# A minibinder against a Sutterellaceae transglycosylase SLT domain-containing protein

The starting design is an 86-residue helical minibinder, and its target is a transglycosylase SLT domain-containing protein from Sutterellaceae.

Target sequence: MIPLTHKIASALVGFLICAFQPVFADCFDIHGRNFGVAPDLLRAIAITESSGNPSALAGPKCSQDIGLMQINSQWLSKWNLSKSELLSNACLNIEVGARILKDNLMRFENPWEAVGAYNAGCSRLKGQDCTDARQKYAWRVFKNLQSLDDKTREKLKAIAS

Starting design: MSRRRRRRLLSGDESADELLEFFNRKMQQAKEMLTELGIDVDDEELLRFVFFRLMEGDGIDLDDEDDEEDVEEIKEEIRERLRRRR

Structure prediction before any mutation:
Amino acid sequence: MIPLTHKIASALVGFLICAFQPVFADCFDIHGRNFGVAPDLLRAIAITESSGNPSALAGPKCSQDIGLMQINSQWLSKWNLSKSELLSNACLNIEVGARILKDNLMRFENPWEAVGAYNAGCSRLKGQDCTDARQKYAWRVFKNLQSLDDKTREKLKAIAS
Amino acid sequence: MSRRRRRRLLSGDESADELLEFFNRKMQQAKEMLTELGIDVDDEELLRFVFFRLMEGDGIDLDDEDDEEDVEEIKEEIRERLRRRR
């Protein structure tokens, strides 16, 4: 006759194992922490820039936006990157995007302007036109941040692993 | 004056979490202001206007009585924008 306490102990051990499932970090988490920027803000930028598409390519030949975070081609020679690397390596693309955002956060006193400047560099736009462009972009990012859910994080995790 | 220059919004991991909380709080306060005025919180143009208006300067806080005059100014700006819509 098998004692009842033996069966109960086995059930408790099984329950504890299932209840402590680890959450694996993806490249948004890794590079967000490394650069001191919020991982979900990087996820929101990826959604805003490419809808989560690591193969996205936009803009004219002389100034292309490349991959998941839409890295502008101006950074290729500065950081010794290739277009093919940025398209085929989503984790590297996130790292570069995180660095750009970190640099903006160091440059701008207001964090929404740092987010806006990720897209609106304002080399041509001046004054209020620049402010308006940065606010419009930052608004899109914040709306995507507000609507970010676990389903979307899991989709991005599969891309950013 | 110089004692207020130490306030920064981002510089590290704690700053990143604080930034998300700050944006979420300002979005929530913008929605609360529209609701108080009887405006649909899905009015993107007005919601965006209020959101960025609440982030001017050191930030405008609906719950801070020192900001009451700024809050009332924002409400009047909203009413003016509605009047221009016809």

All structures and outcomes here come from computation, and none has been measured in the laboratory.

The binder rests mainly on its second and third helices. From helix 2, A16 and L20 lie near target A38, L19 and F23 meet target P111, and N24 and M27 reach target Q146. From helix 3, E44, L47, R48, F51 and F52 gather around target W139, while F52 and M55 cover target W112.

1. F52Y is a poorer predicted binder than the starting design. The binder's phenylalanine lies against target W112, Q135, A138 and W139, whereas tyrosine keeps only Q135 as the binder shifts. The added hydroxyl probably fits badly in this largely nonpolar site.

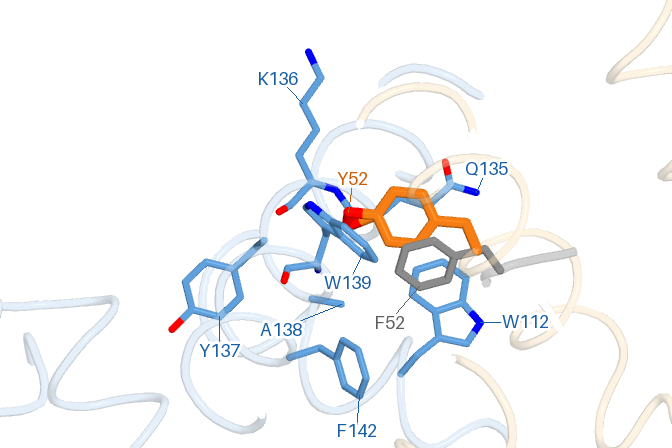
F52Y near target W112, Q135, A138 and W139, with the old side chain gray, the new one orange and the target's residues blue. The close-ups each come from a single predicted structure, whose polar contacts are dashed; some don't hold up in repeat predictions, and the text doesn't count them.

2. L10Y+E44Y+F52I is strongly disfavored by the calculation. Originally, binder L10 touches target L105 and P111, and binder E44 forms a hydrogen bond with target W139 and a salt bridge with target K143. With these and F52 replaced, the binder cannot be placed reliably, and no single mutation can be blamed.

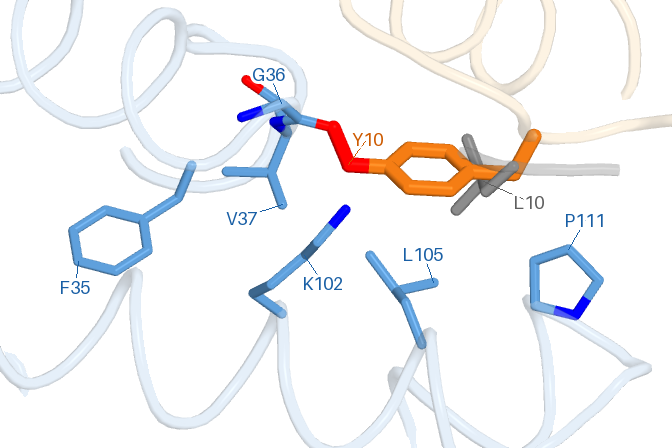
L10Y beside target V37, L105 and P111.

3. L9I leaves the prediction about the same and is not kept. Neither side chain makes lasting contact with the target from this helix 1 position.

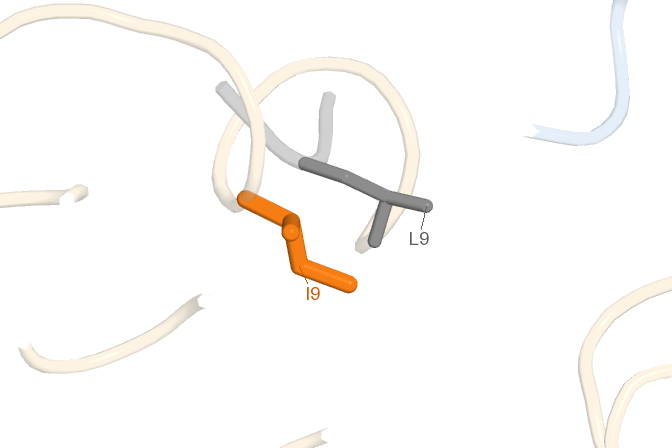
L9I, with the old binder laid onto the new pose and no target residue near enough to draw.

4. R48K is favored by the calculation and becomes the best design so far. Lysine keeps arginine's contact with target W139 and adds target Q135, while binder E44 now nestles against target K143. Both side chains are positive, so the benefit may come from lysine's slimmer shape.

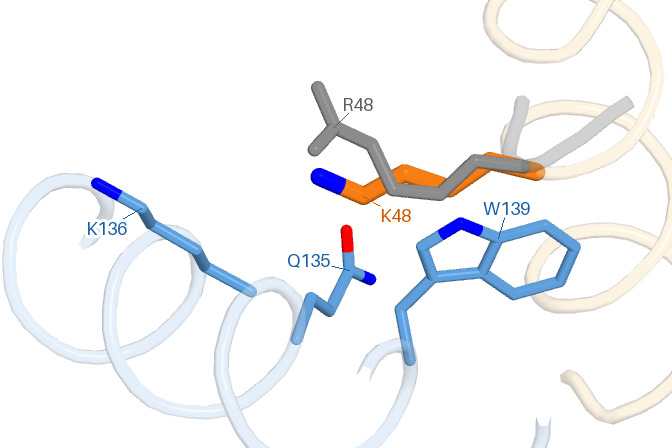
R48K with target Q135, K136 and W139.

5. A16W+E44F+F52T is much less likely to bind, by the model, than the R48K design. No dependable arrangement emerges. Tryptophan may be too bulky where binder A16 meets target V37 and A38, but the other mutations also replace two partners of target W139, so the cause is unresolved.

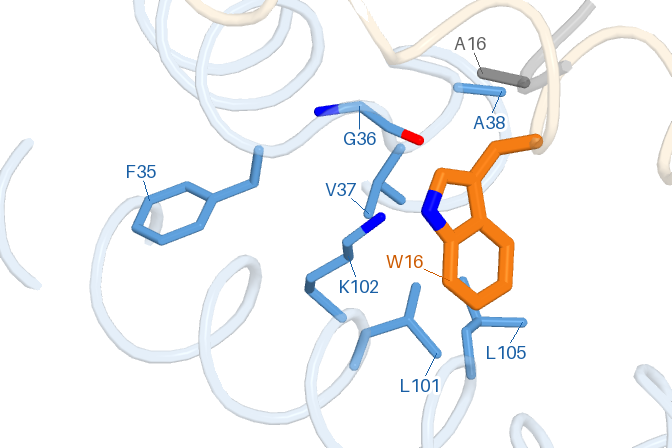
A16W near target G36, V37 and A38, with the variant laid onto the earlier design's pose.

6. R3Y+F23S+M27I makes little predicted difference and is set aside. Binder position 3 loses a salt bridge to target E109. On helix 2, S23 gives up target P111 but hydrogen-bonds to W112 and still touches F142, while binder I27 keeps target W139 but loses Q146. The binder shifts, bringing its L19 onto target W112 and its L20 onto target Q146, which may offset these and other losses.

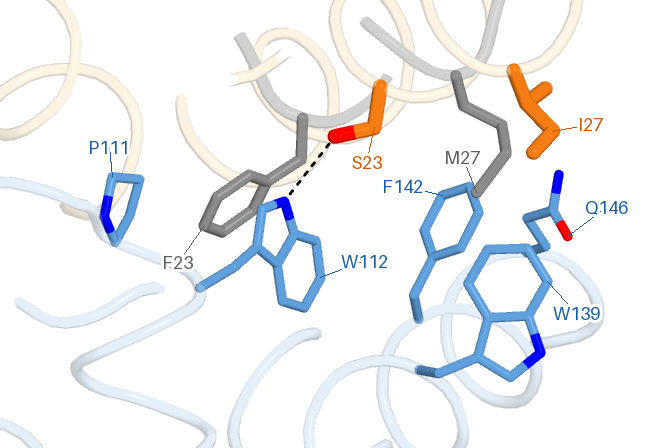
F23S+M27I among target P111, W112, W139, F142 and Q146.

7. L19N+L47I+M55D is expected to hurt considerably. Binder N19 loses target P111, although I47 stays on target W139, and D55 retains target W112 while hydrogen-bonding to N110. The binder also moves, shedding contacts with target A38 and Q146. Putting polar groups against nonpolar rings is a plausible cost, though the mutations are not tested separately.

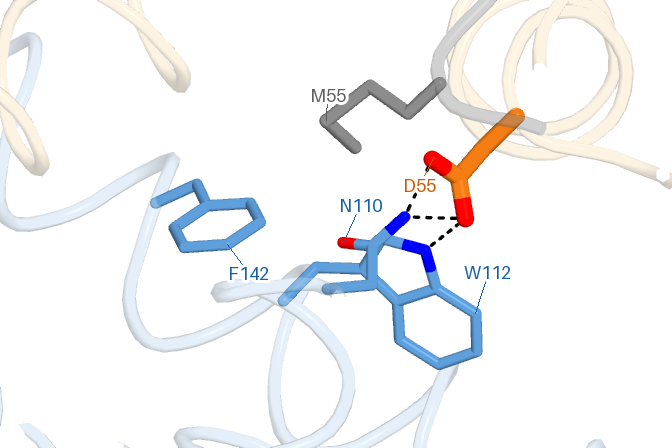
M55D beside target N110, W112 and F142.

8. F51H gives a far poorer predicted binder. On helix 3, F51 sits against target W139 and F142, and with histidine the model finds no trustworthy placement. This aromatic patch seems to need the larger, less polar ring.

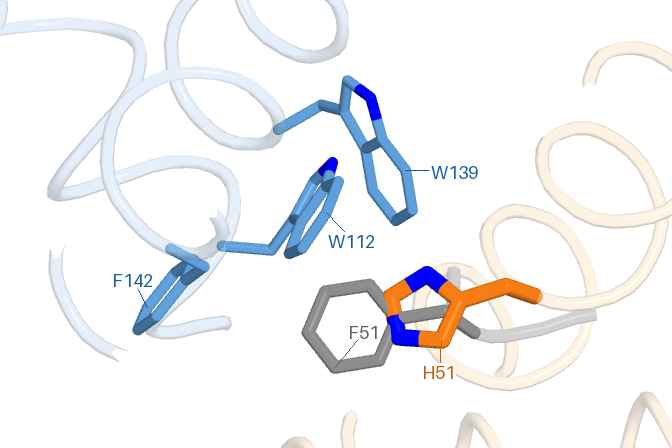
F51H with target W112, W139 and F142.

9. A16G+L20I+M27Y is more likely to bind, by the model, and joins R48K in the best design so far. Binder G16 only grazes target V37 and A38, and I20 preserves leucine's contacts with target A38 and L145. Binder Y27 keeps target W139 and Q146, adding F142 and a hydrogen bond to K143. Elsewhere, binder F22 gains target P111, E44 loses its salt bridge to target K143, and K48 leaves target Q135. The tyrosine is an appealing explanation, but the gain belongs to all three mutations together.

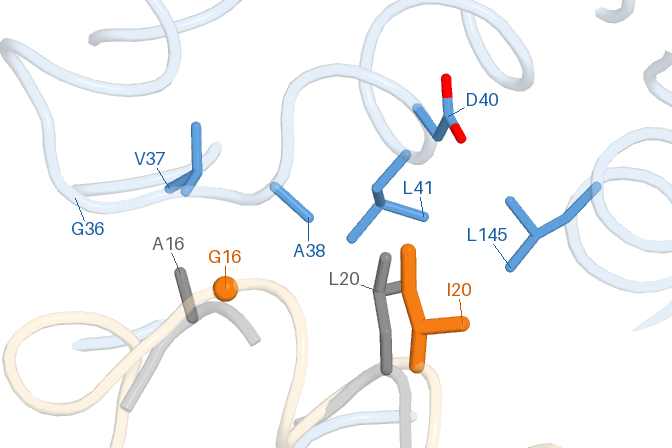
A16G+L20I near target V37, A38, L41 and L145.

10. The calculation strongly disfavors G12H+E44W+L47I. Binder loop position 12 still brushes target G36, and positions 44 and 47 still lie against target W139, but the glutamate's hydrogen bond to that tryptophan disappears. That loss may matter, as may the altered branching of L47I, also present in candidate 7.

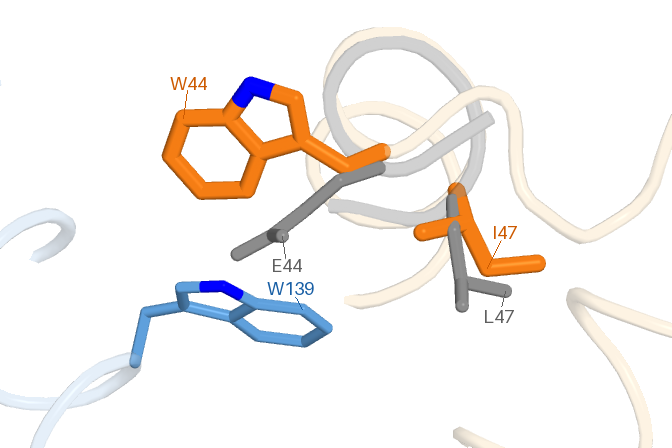
E44W+L47I around target W139.

11. With F22W, predicted binding is essentially unchanged, so F22 stays. Either ring rests on target P111, and the larger one finds no additional partner.

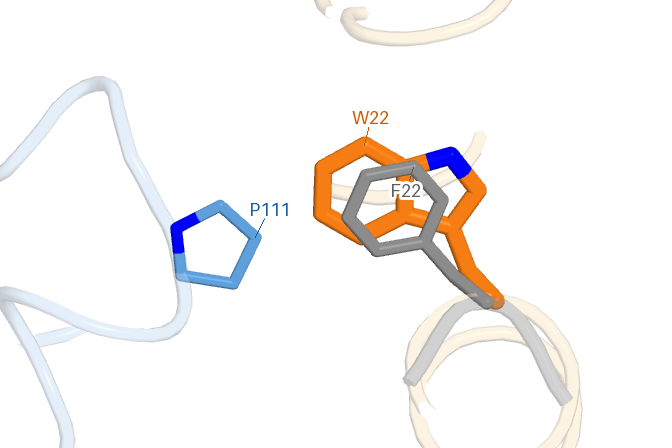
F22W next to target P111.

12. M55T is expected to hurt. Threonine retains both the contact with target W112 and the backbone hydrogen bond to target N110, but binder F23 loses target V115. A short, branched side chain may fill this area less well than methionine, though its own contacts do not explain the decline.

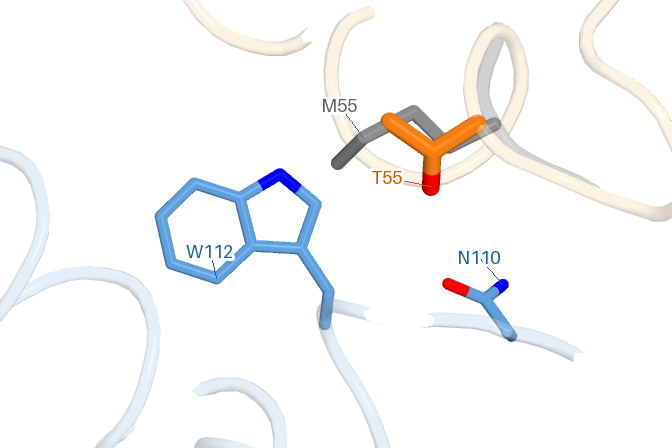
M55T beside target N110 and W112.

13. I20A+Y27V+F52W is a much poorer predicted binder. Binder W52 keeps all four of phenylalanine's partners, but A20 and V27 scarcely reach target L145 and Q146, respectively. The binder shifts and loses hydrogen bonds to target K143 and N110. Shrinking two helix 2 side chains probably costs packing, although the bulkier tryptophan could also contribute.

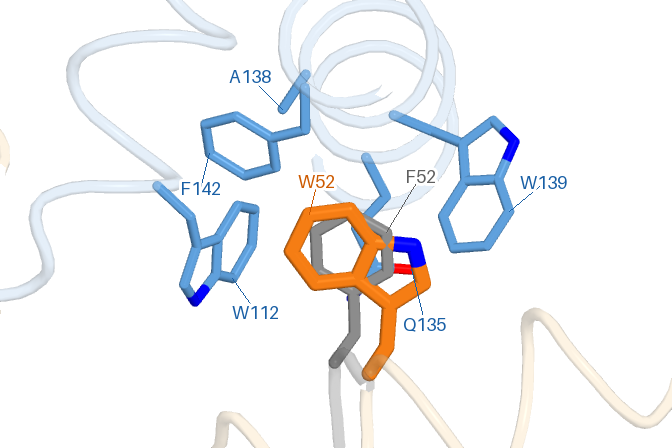
F52W among target W112, Q135, A138 and W139.

14. S11A is neutral in the calculation and is not carried forward. This binder loop serine has no stable target partner, and alanine merely skims target K102.

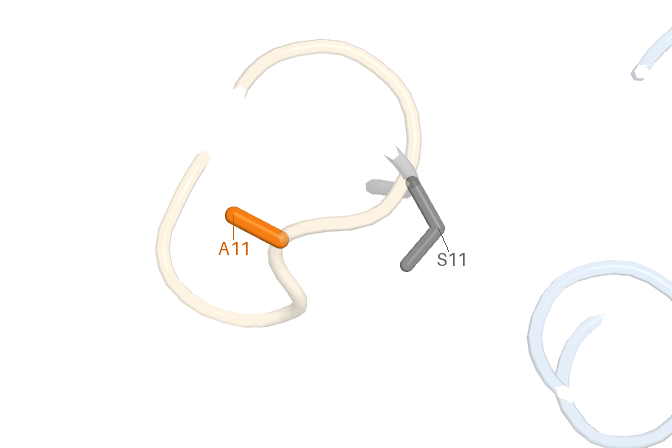
S11A, with the old binder laid onto the new pose and no target residue within drawing range.

15. L9E+D13S+N24Y is far less likely to bind, by the model, which cannot settle on a placement. Beforehand, binder L9 has no steady partner, D13 brushes target G36, and N24 lightly touches target F142 and Q146. Such sparse contacts do not explain so large a drop.

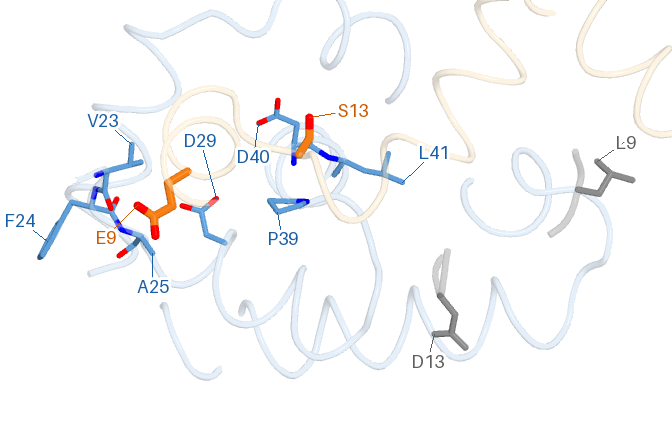
L9E+D13S near target F24, D29, P39 and D40, with the variant laid onto the earlier design's pose.

16. N24F is heavily disfavored by the calculation, again without a reliable placement. Although the binder's asparagine only grazes target F142 and Q146, there may be no room there for a large ring. This suggests that N24Y could be enough to account for candidate 15.

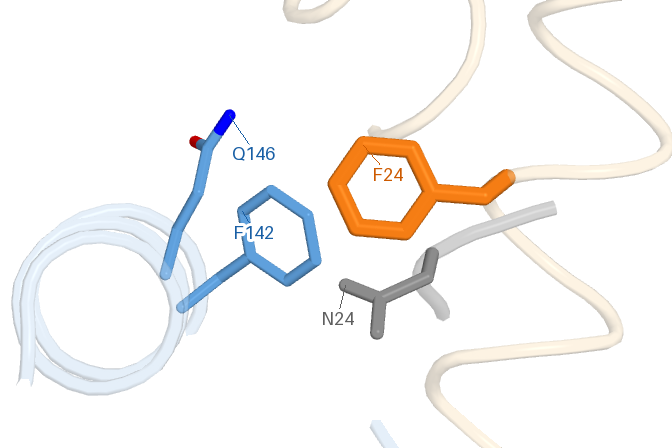
N24F beside target F142 and Q146.

The best design overall is candidate 9, which carries A16G+L20I+M27Y+R48K. It is a far better predicted binder than the start, and its interface is modelled with confidence.

Final design: MSRRRRRRLLSGDESGDELIEFFNRKYQQAKEMLTELGIDVDDEELLKFVFFRLMEGDGIDLDDEDDEEDVEEIKEEIRERLRRRR

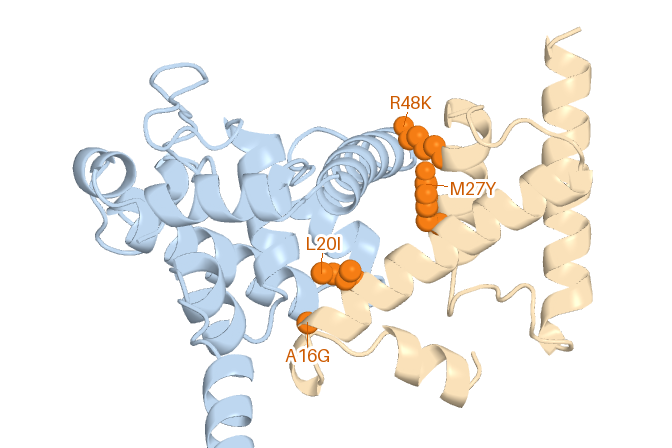
The whole final complex, with the target pale blue, the binder pale orange and side chains that differ from the start as orange spheres.

The predictions favor a binder that covers the target's W112, W139 and F142, along with neighboring P111, with nonpolar side chains. On binder helix 3, that means phenylalanine at 51 and 52, methionine rather than threonine at 55, and lysine rather than arginine at 48, each supported by a single mutation. Binder L47 and the hydrogen-bonding E44 complete the cluster around target W139, though they are only ever changed alongside other positions.

On binder helix 2, the favored combination has hydrophobic residues at 19, 20, 22 and 23, a small residue at 16, and tyrosine at 27, which offers both a ring and a hydrogen bond. Position 22 also accepts tryptophan, and 23 tolerates serine in one combination. The predictions argue against more polar rings at 51 or 52 and a large aromatic at 24, and, less certainly, against aromatics at 44 or shrinking 20 and 27 together.